The starting design is an 88-residue minibinder set against a tetratricopeptide repeat protein from Shewanella. All structures and binding outcomes here are computed, not measured.

Target: MADYNVDYLLVADINKGQKLAEKNPDDPLVLLGLAQSYIDGGLYKDAIETLDQLLVINSENTEALGLKASSMYYRDGRVINMDTSLVIARALTLHHEELNTRLLIANDAYLNGNYQKAIDNWNIVLTNKVQVFNRDAINFAIEKSKQKLTQVGFD

Starting design: EEEEDEELLIELFIYLINYVSAVPDADADDEDDAVVNEELIQELFEVFDDIEEDPSDTRNYRRFQRILRRLQRRRRGRDDDLFEEEEE

Structure prediction before any mutation:
Amino acid sequence: MADYNVDYLLVADINKGQKLAEKNPDDPLVLLGLAQSYIDGGLYKDAIETLDQLLVINSENTEALGLKASSMYYRDGRVINMDTSLVIARALTLHHEELNTRLLIANDAYLNGNYQKAIDNWNIVLTNKVQVFNRDAINFAIEKSKQKLTQVGFD
Amino acid sequence: EEEEDEELLIELFIYLINYVSAVPDADADDEDDAVVNEELIQELFEVFDDIEEDPSDTRNYRRFQRILRRLQRRRRGRDDDLFEEEEE
């Protein structure tokens, strides 16, 4: 699926985030925003570099760890290799329901046809009371995976 | 062939879930903003269902992109380049 129509808007977001980071190089919220802008643009290497800056400031920032794991996953062609697994484990040790980490596990499971595992991880996301996220998206994902389970001949 | 369509649908699905889950929920003071965002999100879900039913209909991919762009522009309206519309 092509994202051609959104490329110019994404560039504007990235430029704004870069300017804010130049002015506020040690602000975790600014760095998170910039990293998210890179992720939205598919620039996973740049996102990881930005998140590594944040993790130097606070090595236990669980949101940064989750975003880093996700960025590594996509950078590496949608695989959870050993390095990514270590980041996932660290994130979940600090925050069991961490949104980005659980989304990564669920999405990878869905990609590989492990629909029950995907559902289990999305349900864990729904127990998260700390981070803000769109619950309708998670419920939609769960329902789609339940549909897939019935189509695969689940008895 | 069906596996190729399935992979594309999976990629679109994962993109949709990742993007929409990251859309900030409006605080209590943003009722109108939250209503419009929710409407756009529900339209994206409906269009995804339409794509799933007929992956060969390219009009549905254009609908998806159009709605996605509207949602992206709304996310930017708070502190985006849109400040240029307010005149200096």

On the binder's first helix, I10, F13, I14 and I17 meet a largely nonpolar patch that includes target Y110, L111, F140 and A141. On the second, F45 and F48 lie against target F140, while D49 and E52 pair with target K144. The third helix runs past the target's N-terminal residues.

## Variant 1: Q65A, Q72A

These third-helix glutamines graze target M1 and L10, respectively. Does replacing both with alanine strengthen binding?

Prediction: No, binding stays about the same, and the starting design is kept. Neither alanine holds a contact, so the glutamines probably contribute little.

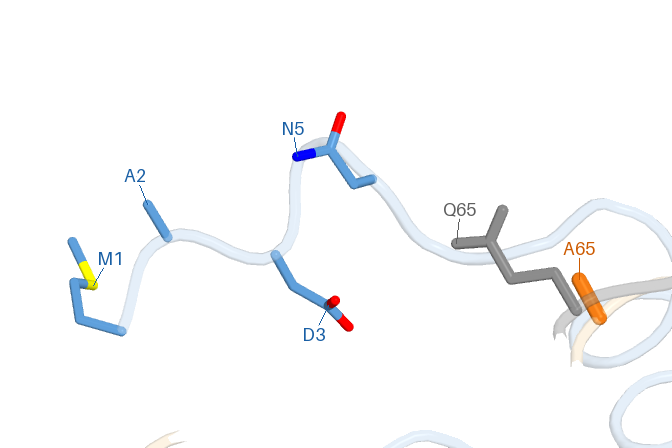
Q65A near target M1, A2, D3 and N5, with the old side chain gray, the new one orange and target residues blue. The close-ups each come from a single predicted structure, whose polar contacts are dashed; the description keeps to bonds found in a majority of the models.

## Variant 2: E52Q, R69S

E52 forms a salt bridge with target K144, and R69 brushes target L9. Should we expect these changes to boost binding?

Prediction: No, expect a steep decline. The model cannot place the binder reliably. Neutralizing a partner of target K144 may be costly, but R69S could also be responsible.

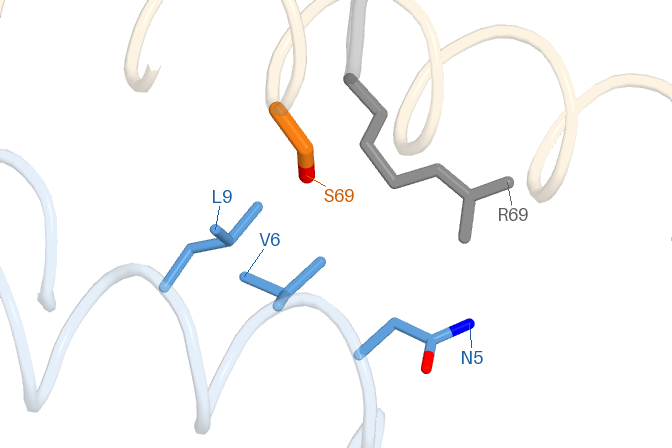
R69S beside target N5, V6 and L9.

## Variant 3: F45R, R76N

F45 rests against target D136, A137 and F140. R76 lies along target L9 and pairs with target D13. Would these changes help the binder engage?

Prediction: No, they should hinder engagement. R45 keeps only target F140, and N76 hydrogen-bonds to target D13. Arginine may cover this patch less well than a flat nonpolar ring, though the two changes are not separated.

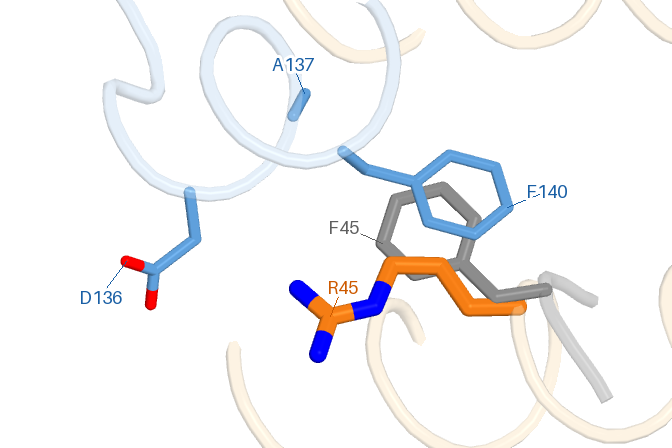
F45R with target D136, A137 and F140.

## Variant 4: D25E, F45W

Loop residue D25 has no lasting contact, while F45 covers target D136, A137 and F140. Does this variant bind more tightly or more loosely than the best design so far?

Prediction: Far more loosely, with no dependable binding arrangement. Tryptophan's extra bulk seems a likelier cause than the mild loop change.

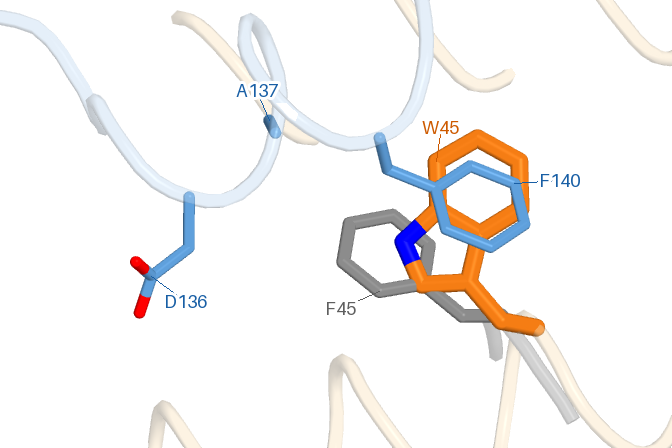
F45W with target D136, A137 and F140.

## Variant 5: F45L, D80V

F45 again starts against target D136, A137 and F140, and D80 skims target K16. Are these changes deleterious to binding?

Prediction: Yes, deleterious. V80 still skims target K16, but L45 retains only target F140. New hydrogen bonds to target N134 and D136 do not compensate. Although never changed alone, position 45 appears to need phenylalanine's shape as well as its nonpolar character.

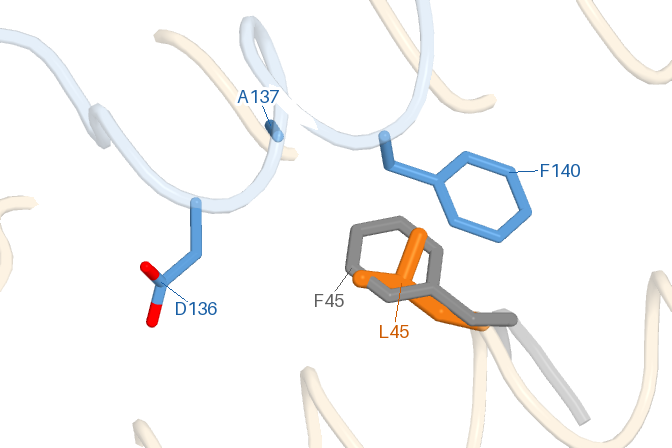
F45L with target D136, A137 and F140.

## Variant 6: E6K, F48W

E6 makes no steady contact, and F48 leans on target F140 and K144. Does the variant bind less or more avidly?

Prediction: About equally avidly, so it is not kept. K6 stays free, and W48 holds target F140 while losing K144. This position seems to have room for a larger ring.

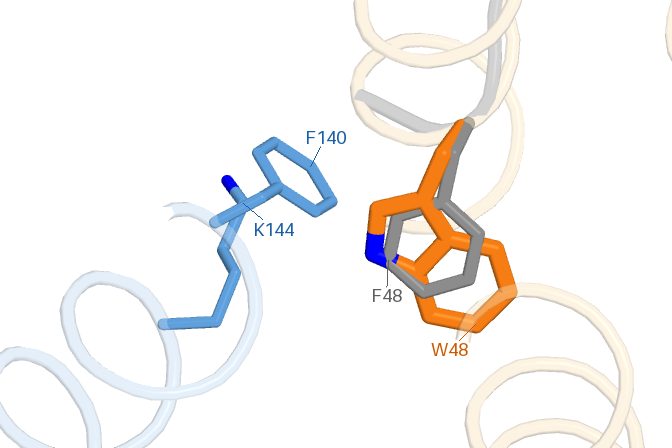
F48W with target F140 and K144.

## Variant 7: S21F, E52R

S21 makes a backbone-to-backbone hydrogen bond with target N134, and E52 pairs with target K144. Do these changes strengthen binding?

Prediction: No, binding gets much weaker. F21 wedges among target L103, W122, A137, I138 and A141, the binder shifts, and its F13 loses target W122, F140 and A141. R52 cannot pair with a lysine. Crowding, charge reversal or both may be responsible.

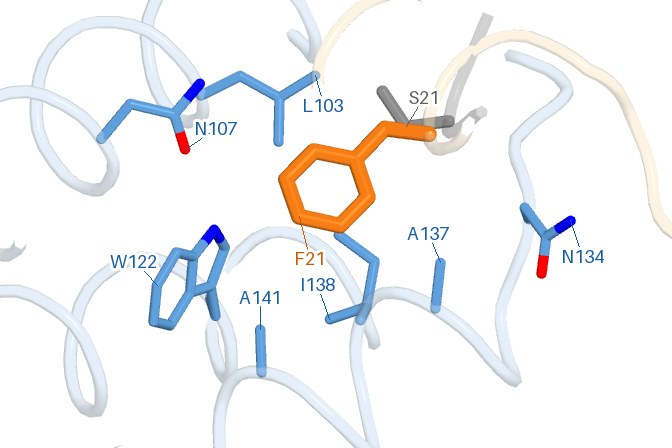
S21F among target L103, W122, N134, A137, I138 and A141.

## Variant 8: I17Y, R76F

I17 sits against target A141, and R76 contacts target L9 and D13. Should we expect a boost?

Prediction: No, expect a large decline, with no trustworthy placement of the binder. Tyrosine may be too big for the space beside target A141, although R76F also removes a salt bridge.

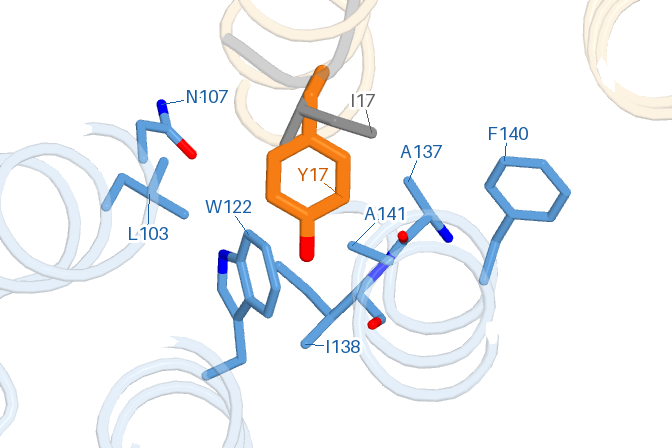
I17Y near target W122, A137, F140 and A141.

## Variant 9: I10A, R73H

I10 touches target Y110 and L111, and R73 touches target L9. Would these changes help engagement?

Prediction: Yes, they should help, and this becomes the best design so far. A10 keeps target Y110, which binder I14 now also reaches, while H73 has no stable contact. A smaller residue at 10 may let the helix settle, but the contacts do not clearly explain the gain or assign it to either change.

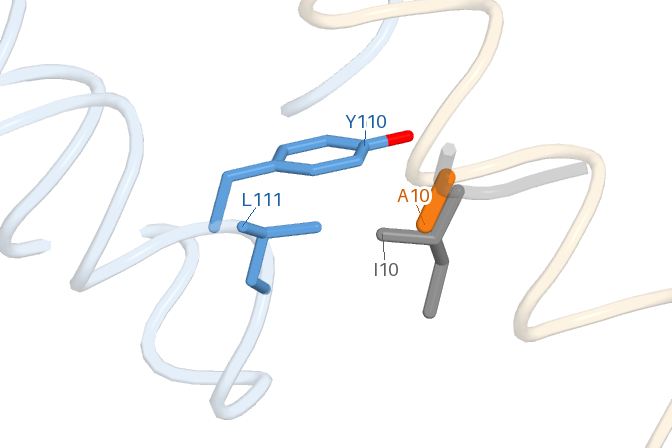
I10A with target Y110 and L111.

## Variant 10: S21A, R69M

In this updated design, S21 keeps its backbone bond to target N134, and R69 pairs with target D7 and touches L9. Does the variant bind more tightly or more loosely?

Prediction: More tightly, so both changes are carried forward. A21 preserves the backbone bond, M69 nestles against target N5 and V6, and binder I17 gains target F140. Alanine favors helices and methionine offers flexible nonpolar contact, so either could contribute.

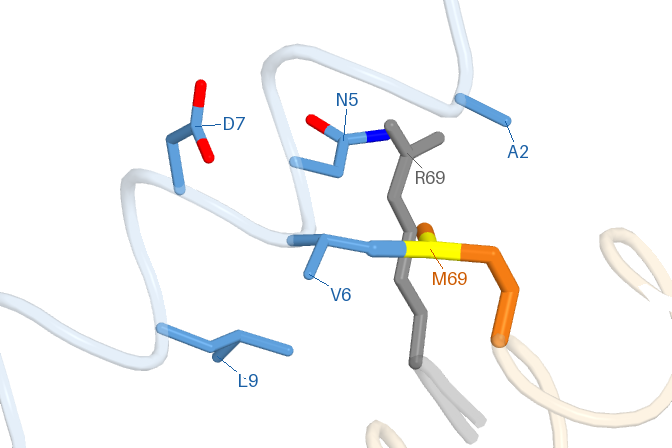
R69M near target N5, V6, D7 and L9.

## Variant 11: D79R, E87R

D79 grazes target K16, and E87 has no regular partner. Are these changes deleterious?

Prediction: No, they are neutral, and neither is kept. R79 forms salt bridges with target D13 and D40 and hydrogen-bonds to S37, while R87 stays free. Binder E7 loses its bridge to target R78. Exposed charge pairs may add little because water competes for them.

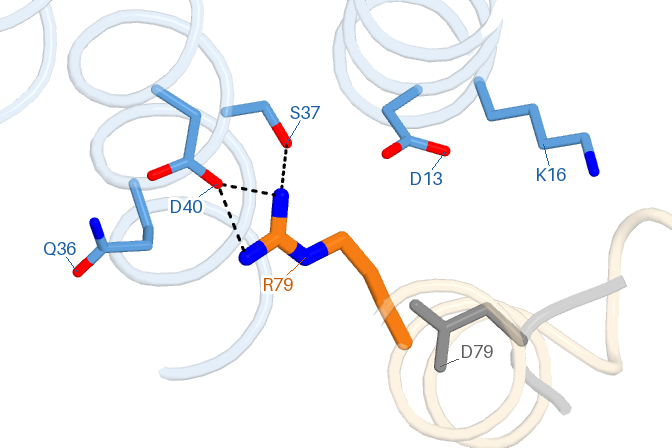
D79R with target D13, K16, S37 and D40.

## Variant 12: I17L, D79E

I17 now contacts target F140 and A141, and D79 lightly touches target K16. Does the variant bind less or more avidly?

Prediction: Much less avidly. L17 trades target F140 for W122 and A137, E79 holds no contact, and binder E7 and D80 lose salt bridges. Since position 79 accepted arginine, leucine's different branching is the likelier cause.

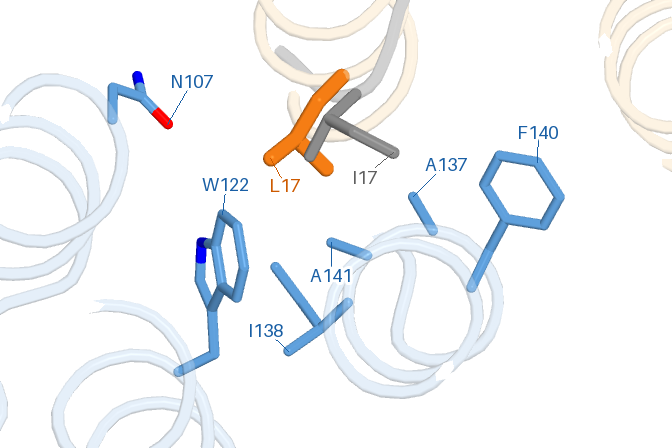
I17L among target W122, A137, F140 and A141.

## Variant 13: V23Q, R76V

V23 brushes target N134, while R76 lies along target L9 and pairs with D13. Do these changes strengthen binding?

Prediction: No, binding stays about the same, and they are set aside. Q23 has no lasting partner, and the backbone of V76 hydrogen-bonds to target K16. The bridge to target D13 looks dispensable, which points toward F45R and I17Y in variants 3 and 8.

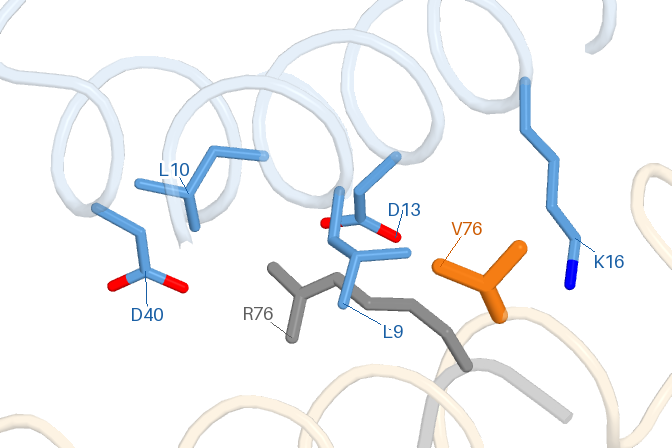
R76V near target L9, D13 and K16.

## Variant 14: D79R, F83A

D79 skims target K16, and F83 rests on target K16 and L20. Should we expect a boost?

Prediction: No, expect essentially no change, so the best design so far stands. R79 again bridges to target D13 and D40, and A83 loses contact. Since D79R also appeared in a neutral variant with F83 intact, the ring probably matters little.

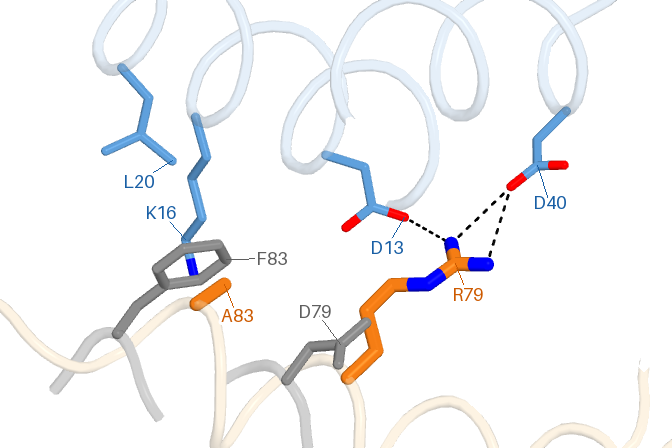
D79R and F83A with target D13, K16, L20 and D40.

## Variant 15: D25Y, R76E

D25 now grazes target N134, and R76 contacts target L9 and D13. Would these changes help engagement?

Prediction: No, engagement seems unaffected, and neither is retained. Y25 leans on target N134. E76 hydrogen-bonds to the backbone of target D13 despite their like charges. Position 76 appears permissive, unless Y25 masks a cost.

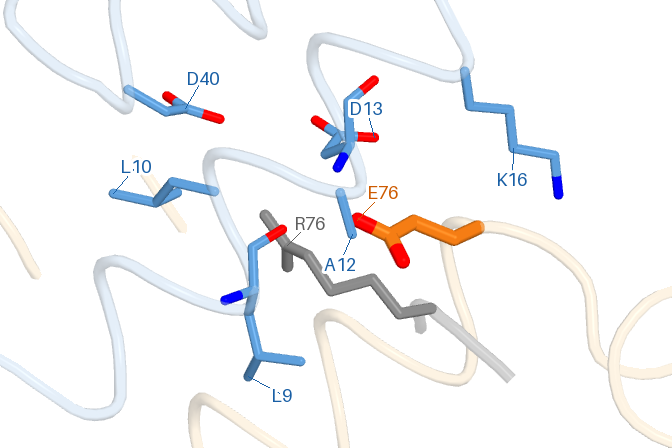
R76E near target L9, D13 and K16.

## Variant 16: I14Q, F48M

I14 fits against target N107, Y110 and L111, and F48 against target F140 and K144. Does this variant bind more tightly or more loosely?

Prediction: Far more loosely, and the model settles on no reliable complex. A polar amide on a largely nonpolar patch could be costly, as could losing the ring at 48.

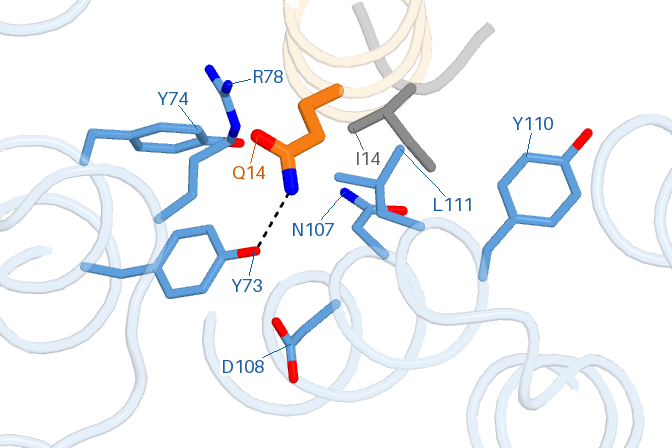
I14Q near target N107, Y110 and L111.

## Variant 17: I14V, D27L

I14 contacts target N107, Y110 and L111, while loop residue D27 has no steady partner. Are these changes deleterious?

Prediction: Yes, deleterious. V14 keeps the same neighbors and L27 stays free, but binder I17 loses target F140. Valine, one carbon shorter, may fill the site less well, though a loop effect remains possible.

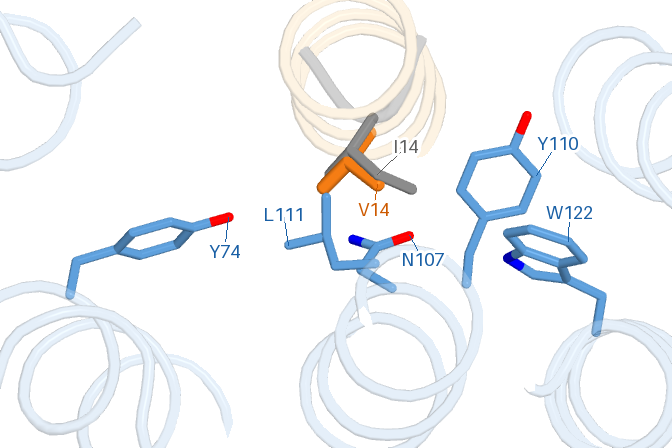
I14V with target N107, Y110 and L111.

## What this target wants

The best design overall is variant 10, carrying I10A, S21A, R69M and R73H. It has a confidently modelled interface and is predicted to bind better than the start.

Final design: EEEEDEELLAELFIYLINYVAAVPDADADDEDDAVVNEELIQELFEVFDDIEEDPSDTRNYRRFQRILMRLQHRRRGRDDDLFEEEEE

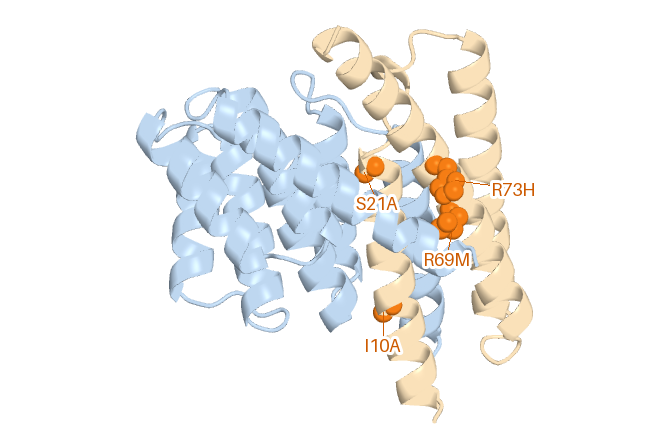
The final complex, with the target pale blue, the binder pale orange and side chains that differ from the start as orange spheres.

The predictions favor a closely fitted nonpolar core, with binder F13, I14 and I17 against target Y110, L111, F140 and A141, and binder F45 and F48 around target F140. They favor isoleucine at 14 and 17, phenylalanine at 45 and an aromatic ring at 48. F13 was never varied, nor were binder N18 and E11, which bond to target N107 and R78.

Around that core, they favor alanine at 10 and 21, methionine at 69 near target V6, and an acid at 52 facing target K144. Because changes came in pairs, these preferences are inferences. Avoid added bulk at 17, 21 and 45, a shorter or polar residue at 14, and loss of the negative charge at 52. Positions 76, 79 and 83 seem more forgiving, and extra salt bridges from 79 bring no predicted gain.